Student: The target is a DUF4404 family protein from a Betaproteobacteria bacterium: MSEPQNSASTGSERKVDLREVERLVTAIEDDLAKVRSGSADVQALRDEVDSLKQLLDSGATTHEPVHDRLRSLHGLLDTLVDDAIQGARYVAEIGRMLGM

The starting binder is an antibody Fv, numbered sequentially along each chain: VH: EVQLQQSGPELVKPGASVKMSCKASGYSDDDWPLHWVKQKPGQGLEWIGYIFPKYNLIKYNEKFKGKATLTSDKSSSTAYMELSSLASEDSAVYYCARKDWEGVLLYWGQGTLVTVSA VL: NIMMTQSPSSLAVSAGEKVTMSCKSSQSLLNNDGGQLYLAWYQQKPGQSPKLLIYWASNRDSGVPDRFTGSGSGTDFTLTISSVQAEDLAVYYCHQYRRPTTFGGGTKLEIK

This is the structural model for those sequences.
Amino acid sequence: MSEPQNSASTGSERKVDLREVERLVTAIEDDLAKVRSGSADVQALRDEVDSLKQLLDSGATTHEPVHDRLRSLHGLLDTLVDDAIQGARYVAEIGRMLGM
Amino acid sequence: EVQLQQSGPELVKPGASVKMSCKASGYSDDDWPLHWVKQKPGQGLEWIGYIFPKYNLIKYNEKFKGKATLTSDKSSSTAYMELSSLASEDSAVYYCARKDWEGVLLYWGQGTLVTVSA
Amino acid sequence: NIMMTQSPSSLAVSAGEKVTMSCKSSQSLLNNDGGQLYLAWYQQKPGQSPKLLIYWASNRDSGVPDRFTGSGSGTDFTLTISSVQAEDLAVYYCHQYRRPTTFGGGTKLEIK
């Protein structure tokens, strides 16, 4: 089975499905509710999720700010080590949303 | 393409400190964590830690706490590692590396050789 | 930390021979959802930076020849080179990236 080709051109911005982003935020929030740790990486994740949630709740109509926050969220989830958080799942979902 | 350019080799005395740099070019993004890896001559690879410049989030392998200090300068898109209290076991090539979207260390710098000699 | 153990530490073979090397982790490298194995293989030729060969235990990176095959499950992994070539002279490292990140000690491959 050949590897899927990424047909996205460099510098091209893709619109993300905001309802998918909302579902992602909700899922991450549910995981975070189970986390007892106050470590700096968990707190950075909480803060970024809160910022993304506020952006979505404001009725944001532009996709560029959402795209930028998803990139940041991906980086945080990729570095996070906590058994309560399904980081690898979320990393894969964000990669798909961003066309990566 | 993301490319990581590291500072040149260092020859230092025992007990001294050294600070090396890693600068990203290409389609790099300051939002991504940057990892540091040690390799002693003829030996394997050892993870030191990472820095995530956007959040100033830093994590060390416990073995390197107190030895390595990771910093970044957001205005120049450059990450730094300082090694303190150098001894012979610190002689190594030090790499910076970044992960791709799959979480694998795909992009590696050319390495900075540190030689500690009496 | 997840400890990674590679074997053998070195080997020497003739061109055209099959080579298999082993990597074992002290903990499972499956993600929490059981779908993916956080295991990579790197090739480091003399004087060069490590270069990715295999990710997710069995996926070849772009441009890696078909003679390189990764396999394994849970805690036991192998890299196989089906017909070794002269340019395969290198040290091969396994790498876990589930928590945080740990490399194996390496397997040095020499060509007789």

How does it sit?

Tutor: It has no reliable placement on the target. All structures and outcomes here are computed, with nothing measured in a lab.

Student: Round 1 makes heavy Tyr27Leu and Pro33Trp, with no starting contacts to consult. What is your verdict?

Tutor: Unfavourable; predicted binding goes down, so the start remains the running best. The placement is still uncertain, leaving no contacts to explain why.

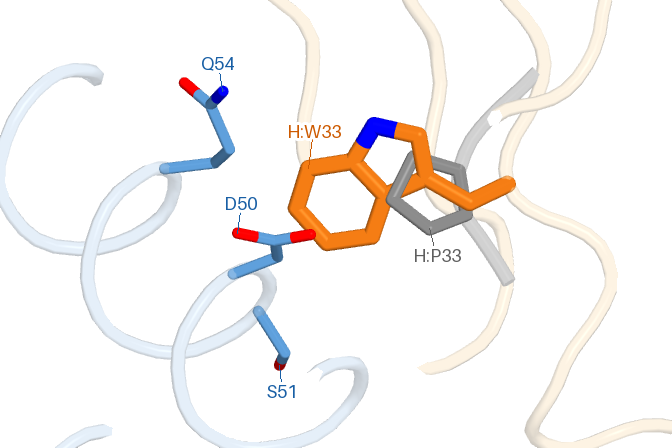
Heavy Pro33Trp near target Asp50, Ser51 and Gln54, with the old binder overlaid on the new pose (old side chain gray, new orange, target residues blue). Only one of the repeated predictions is pictured each time, with dashes for its possible hydrogen bonds; the discussion ignores those that don't recur across predictions.

Student: Again without known contacts, true or false: heavy Phe52Tyr with light Tyr38Phe would favour binding.

Tutor: True, as predicted, and both carry forward. A pose emerges, with heavy Tyr52 against target Gly75 and Leu76, and light Phe38 against target Ala88. Small helical residues probably leave room for rings, though neither change can be credited alone.

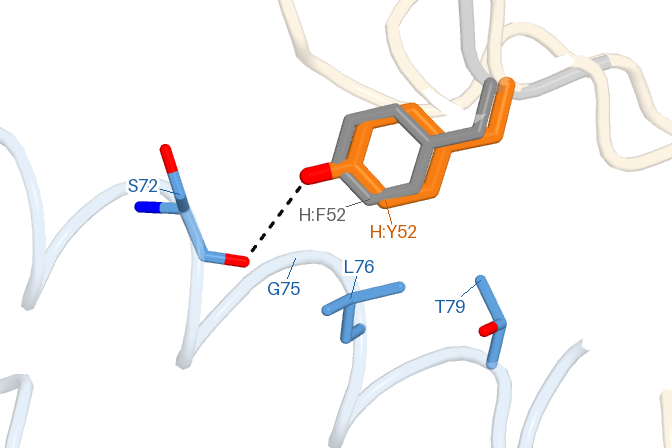
Heavy Phe52Tyr with target Ser72, Gly75, Leu76 and Thr79.

Student: Heavy Trp32 meets target His74, and heavy Leu57 target Ala40 and Asp41. Heavy Tyr55 covers target Ala44 and Leu76 and hydrogen-bonds to Glu48, while light Asp33 grazes target Gln86 and Arg89. Would heavy Trp32Leu, Tyr55Lys and Leu57Met plus light Asp33Leu strengthen binding?

Tutor: No, predicted binding weakens greatly and the pose becomes unreliable, so all are dropped. Removing two aromatic rings may cost too much packing.

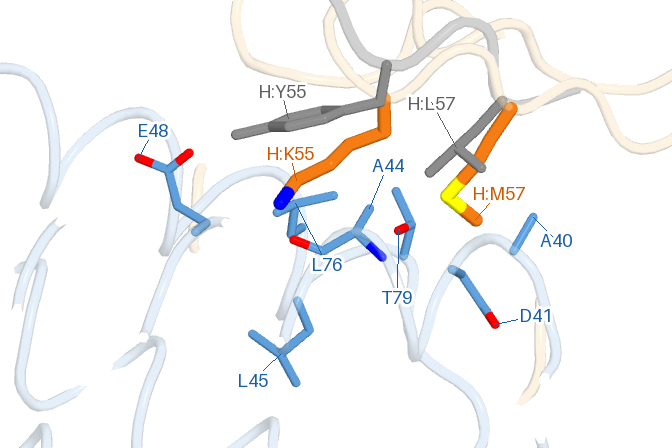
Heavy Tyr55Lys and Leu57Met overlaid on the earlier pose, near target Ala40, Asp41, Ala44, Glu48 and Leu76.

Student: Heavy Tyr27 has no consistent contact, and light Pro100 rests on target Val81. Your verdict on heavy Tyr27Phe with light Pro100Glu?

Tutor: Unfavourable; modelled binding falls, and neither stays. No dependable pose remains, perhaps because a carboxylate suits the nonpolar valine poorly.

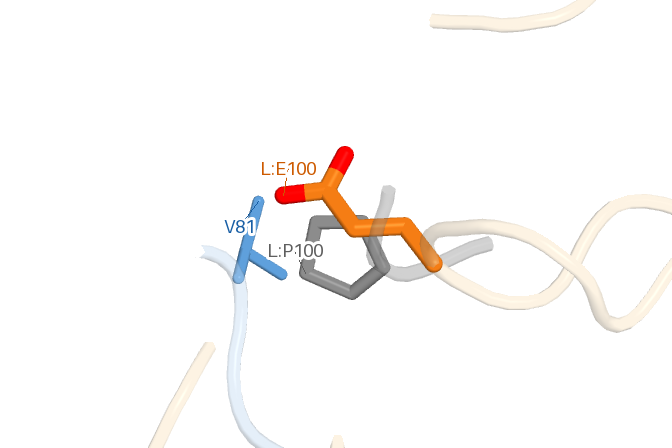
Light Pro100Glu with target Val81.

Student: Round 5 combines heavy Pro33Leu with light Asn31Asp, Gly34Ser and Arg98Tyr. Only the proline has steady contacts, with target Gly75 and Thr79. True or false: these favour binding.

Tutor: True in the prediction, and all four are kept. Heavy Leu33 meets target Thr79, light Asp31 target Arg89, and light Tyr98 target Gln86 and Ala88; light Ser34 has no steady partner. Adding an acid and removing a positive charge near target Arg89 plausibly helps, but the effects are entangled.

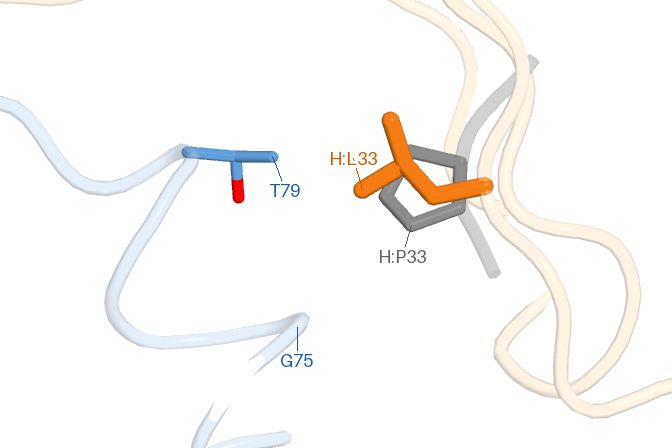
Heavy Pro33Leu with target Gly75 and Thr79.

Student: Heavy Tyr52 lies on target Gly75 and Leu76. Heavy Tyr55 covers target Ala44 and Leu76, hydrogen-bonding to Glu48 and Ser72. Would heavy Tyr52Met with Tyr55Asn bind more strongly?

Tutor: No, expected binding is far weaker, and the pair is discarded. The placement turns uncertain, suggesting that a flexible chain and a small amide cannot replace two broad rings.

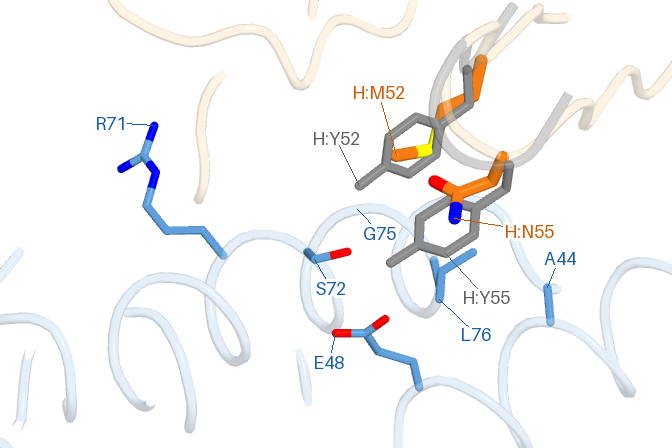
Heavy Tyr55Asn and Tyr52Met with target Ala44, Glu48, Ser72, Gly75 and Leu76.

Student: Light Gln36 makes no lasting contact. How do you judge light Gln36Leu?

Tutor: Favourable; computed binding rises, and it joins the running best. The pose shifts, and the leucine just brushes target Ala92. A nonpolar neighbour may suit alanine, though so faint a contact explains little.

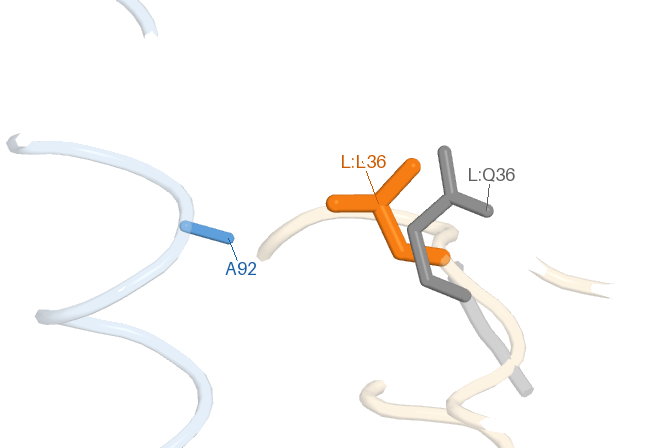
Light Gln36Leu with target Ala92.

Student: Heavy Tyr52 still covers target Gly75 and Leu76, and light Asp61 skims target Met1. True or false: heavy Tyr52Val with light Asp61Glu favours binding.

Tutor: False; predicted binding drops sharply, so neither is retained. There is no trustworthy pose. Short, branched valine probably cannot span the helix surface as tyrosine does, although the light change may contribute.

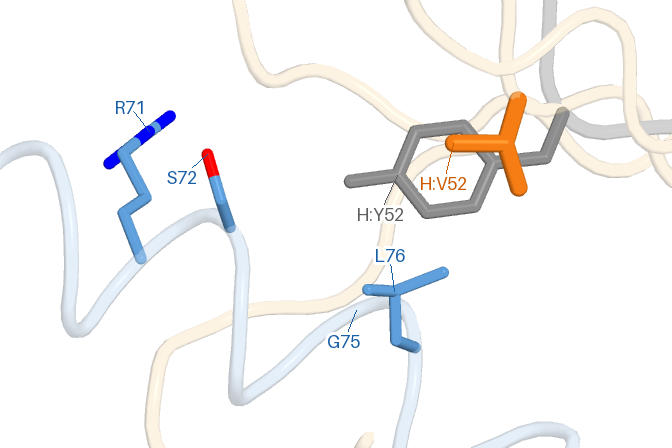
Heavy Tyr52Val with target Arg71, Ser72, Gly75 and Leu76.

Student: Light Asp33 now forms a salt bridge with target Arg89, and light Pro100 touches target Thr79 and Val81. Would light Asp33Glu with Pro100Gly strengthen binding?

Tutor: Yes, modelled binding gets stronger, and both carry forward. Light Glu33 keeps the bridge, while light Gly100 hardly reaches target Val81. Light Asp31 gains its own bridge to target Arg89, and light Arg99 hydrogen-bonds to the backbone of target Asp82, though heavy Asp29 loses a bridge to target Arg71. A longer acid and a more flexible loop may let neighbours settle better.

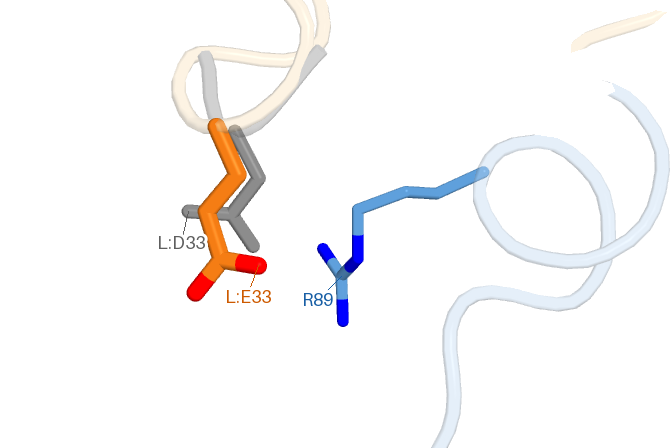
Light Asp33Glu with target Arg89.

Student: Light Asp31 pairs with target Arg89, and light Tyr98 leans on target Gln86. Your verdict on light Asp31Gly with Tyr98Trp?

Tutor: Strongly unfavourable; predicted binding plunges, and the running best stands. The pose is no longer credible. The lost charge pair, the bulkier ring or both could be responsible.

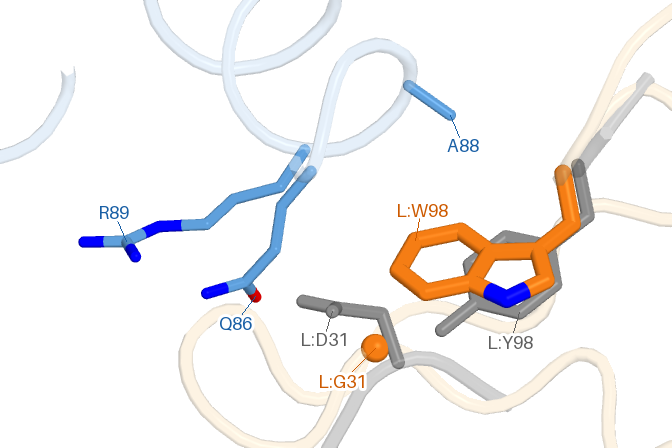
Light Tyr98Trp and Asp31Gly with target Gln86, Ala88 and Arg89.

Student: Heavy Trp101 contacts target Ser2 through Gln5, Arg71, His74 and Leu98; light Glu33 bridges to target Arg89. True or false: heavy Trp101Tyr with light Glu33Asp favours binding.

Tutor: False; computed binding declines, and both are dropped. In a shifted pose, the tyrosine hydrogen-bonds to target Arg71 but leaves the target's N-terminal stretch. Light Asp33 keeps its bridge, while light Asp31 loses its own. The larger ring and longer acid may offer better reach.

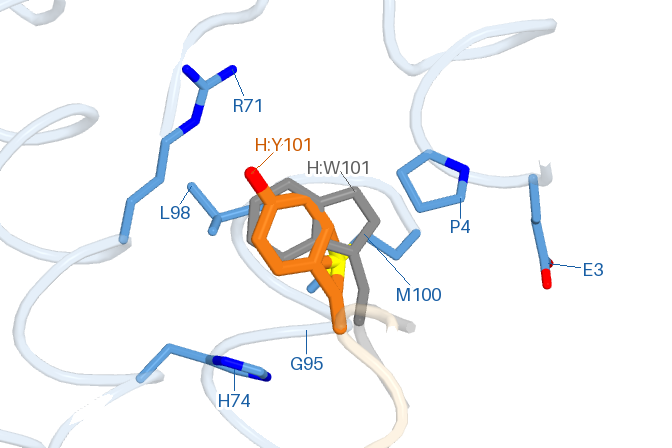
Heavy Trp101Tyr with target Glu3, Pro4, Arg71, His74, Leu98 and Met100.

Student: Heavy Tyr107 touches target Pro4, and light Phe38 covers target Ala88 and Ala92. Would heavy Tyr107Trp with light Phe38Tyr bind more strongly?

Tutor: No, binding is predicted to weaken, so neither stays. Heavy Trp107 meets target Glu3. Light Tyr38 hydrogen-bonds to the backbone of target Ala88 but loses Ala92. This alanine patch may prefer a ring without a hydroxyl, consistent with round 2, though neither round isolates it.

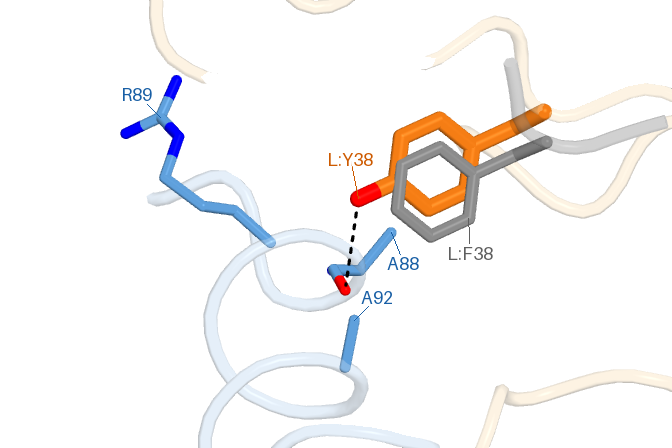
Light Phe38Tyr with target Ala88, Arg89 and Ala92.

Student: What about light Asp31Tyr alone, replacing an acid bridged to target Arg89?

Tutor: Very unfavourable; expected binding falls steeply, and it is rejected. The tyrosine touches target Arg89 and hydrogen-bonds to Gln86, but the pose shifts and some heavy-chain contacts go. Packing apparently cannot replace the charge.

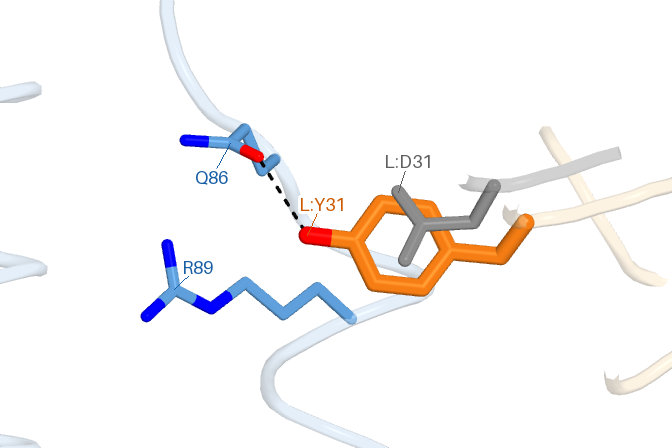
Light Asp31Tyr with target Gln86 and Arg89.

Student: Heavy Asp29 currently has no stable target partner. True or false: heavy Asp29Phe favours binding.

Tutor: True; predicted binding improves, making this the running best. The phenylalanine has no stable partner either. Heavy Trp32, Leu33 and Trp101 gain packing on target His74, Gly75 and Gly95 respectively, while two hydrogen bonds to target Ser72 disappear. The benefit may be indirect, through loop shape.

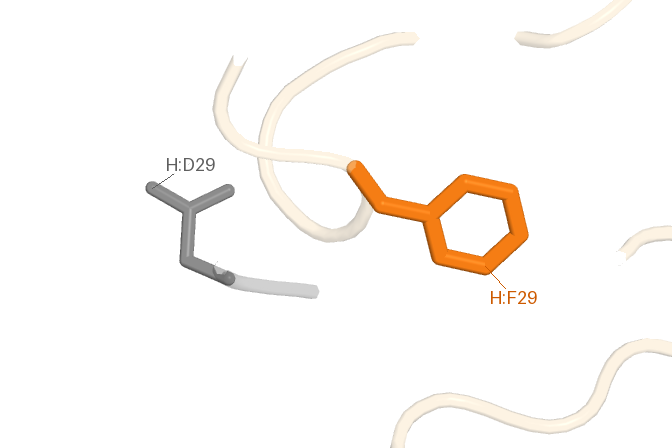
Heavy Asp29Phe, with the old binder overlaid on the new pose and no target residue close enough to draw.

Student: Light Asp31 still bridges to target Arg89. Would light Asp31Ser strengthen binding?

Tutor: No, modelled binding weakens, so aspartate stays. Serine only grazes target Arg89, and light Ser34 loses its contact there. As with glycine and tyrosine, the missing negative charge is the likely cost.

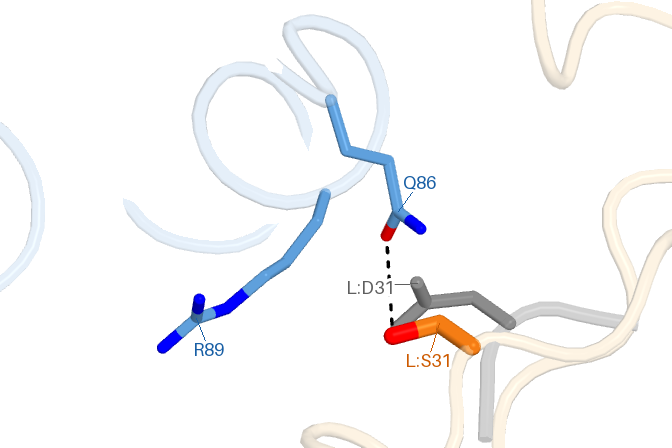
Light Asp31Ser with target Gln86 and Arg89.

Student: Heavy Asp100 lightly touches target His74. Your verdict on heavy Asp100Ser?

Tutor: Neutral; predicted binding is about flat, and the change is not adopted. Serine makes the same marginal contact, suggesting this charge matters little.

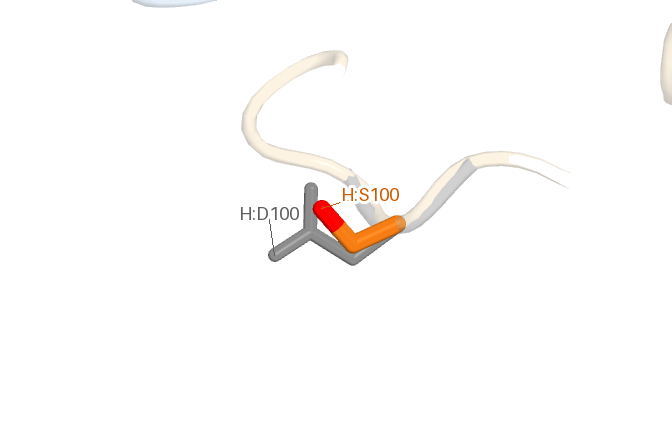
Heavy Asp100Ser, with no target residue close enough to draw.

Student: Heavy Leu34 lacks steady contacts; heavy Tyr55 covers target Ala44 and Leu76 and hydrogen-bonds to Glu48. True or false: heavy Leu34Ile with Tyr55Phe favours binding.

Tutor: False; computed binding is essentially unaffected, and neither is kept. The isoleucine finds no steady contact, and the phenylalanine lies against target Ala44, Ser72 and Leu76. The ring may be enough.

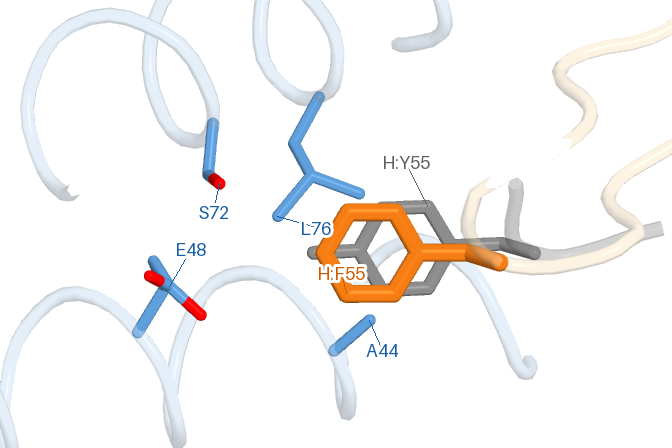
Heavy Tyr55Phe with target Ala44, Glu48, Ser72 and Leu76.

Student: From those same tyrosine contacts, would heavy Tyr55Phe alone strengthen binding?

Tutor: No, predicted binding stays about the same, and tyrosine remains. Phenylalanine keeps the packing without the hydrogen bond to target Glu48, so the hydroxyl looks dispensable, though a new bond from heavy Tyr52 to the backbone of target Ser72 may compensate.

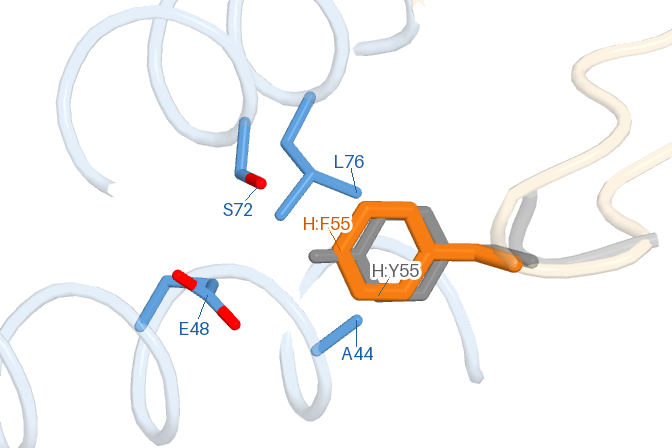
Heavy Tyr55Phe beside target Ala44, Glu48, Ser72 and Leu76.

Student: Which design is best overall?

Tutor: The one from round 14, with a confident modelled interface and far better predicted binding than the start. It carries heavy Asp29Phe, Pro33Leu and Phe52Tyr, and light Asn31Asp, Asp33Glu, Gly34Ser, Gln36Leu, Tyr38Phe, Arg98Tyr and Pro100Gly.

Its sequence is: VH: EVQLQQSGPELVKPGASVKMSCKASGYSFDDWLLHWVKQKPGQGLEWIGYIYPKYNLIKYNEKFKGKATLTSDKSSSTAYMELSSLASEDSAVYYCARKDWEGVLLYWGQGTLVTVSA VL: NIMMTQSPSSLAVSAGEKVTMSCKSSQSLLDNESGLLFLAWYQQKPGQSPKLLIYWASNRDSGVPDRFTGSGSGTDFTLTISSVQAEDLAVYYCHQYYRGTTFGGGTKLEIK

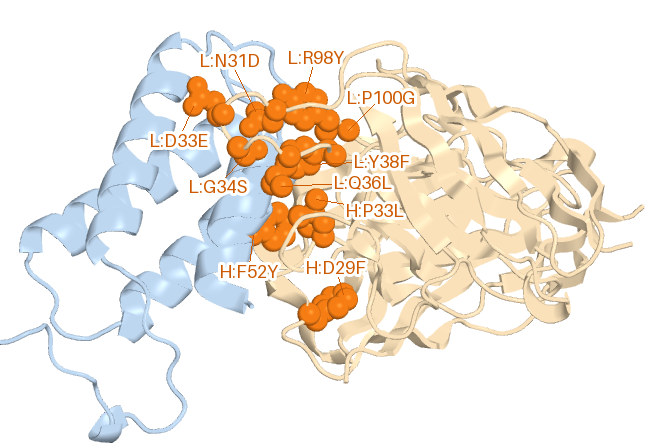
The whole final complex, target pale blue and binder pale orange, with side chains that differ from the start as orange spheres.

Student: What does this target want from a binder?

Tutor: The predictions favour rings and nonpolar side chains against its helices: heavy Leu33 and Tyr52 over target Gly75 and Thr79, a ring at heavy 55 over target Ala44 and Leu76, heavy Trp101 by target His74 and Leu98, and light Phe38 on target Ala88 and Ala92. They also favour light Leu36 and heavy Phe29, for less obvious reasons.

Complementary charges complete the modelled interface. The best supported is light Asp31 against target Arg89, with light Glu33 alongside. Heavy Lys99 and light Arg99 bridge to target Asp78 and Asp83 respectively, though no round tests them. The predictions argue against removing the acid at light 31 and, less certainly because those changes come in groups, against non-aromatic residues at heavy 52 and 55, a smaller ring at heavy 101, a hydroxyl at light 38 or an acid at light 100.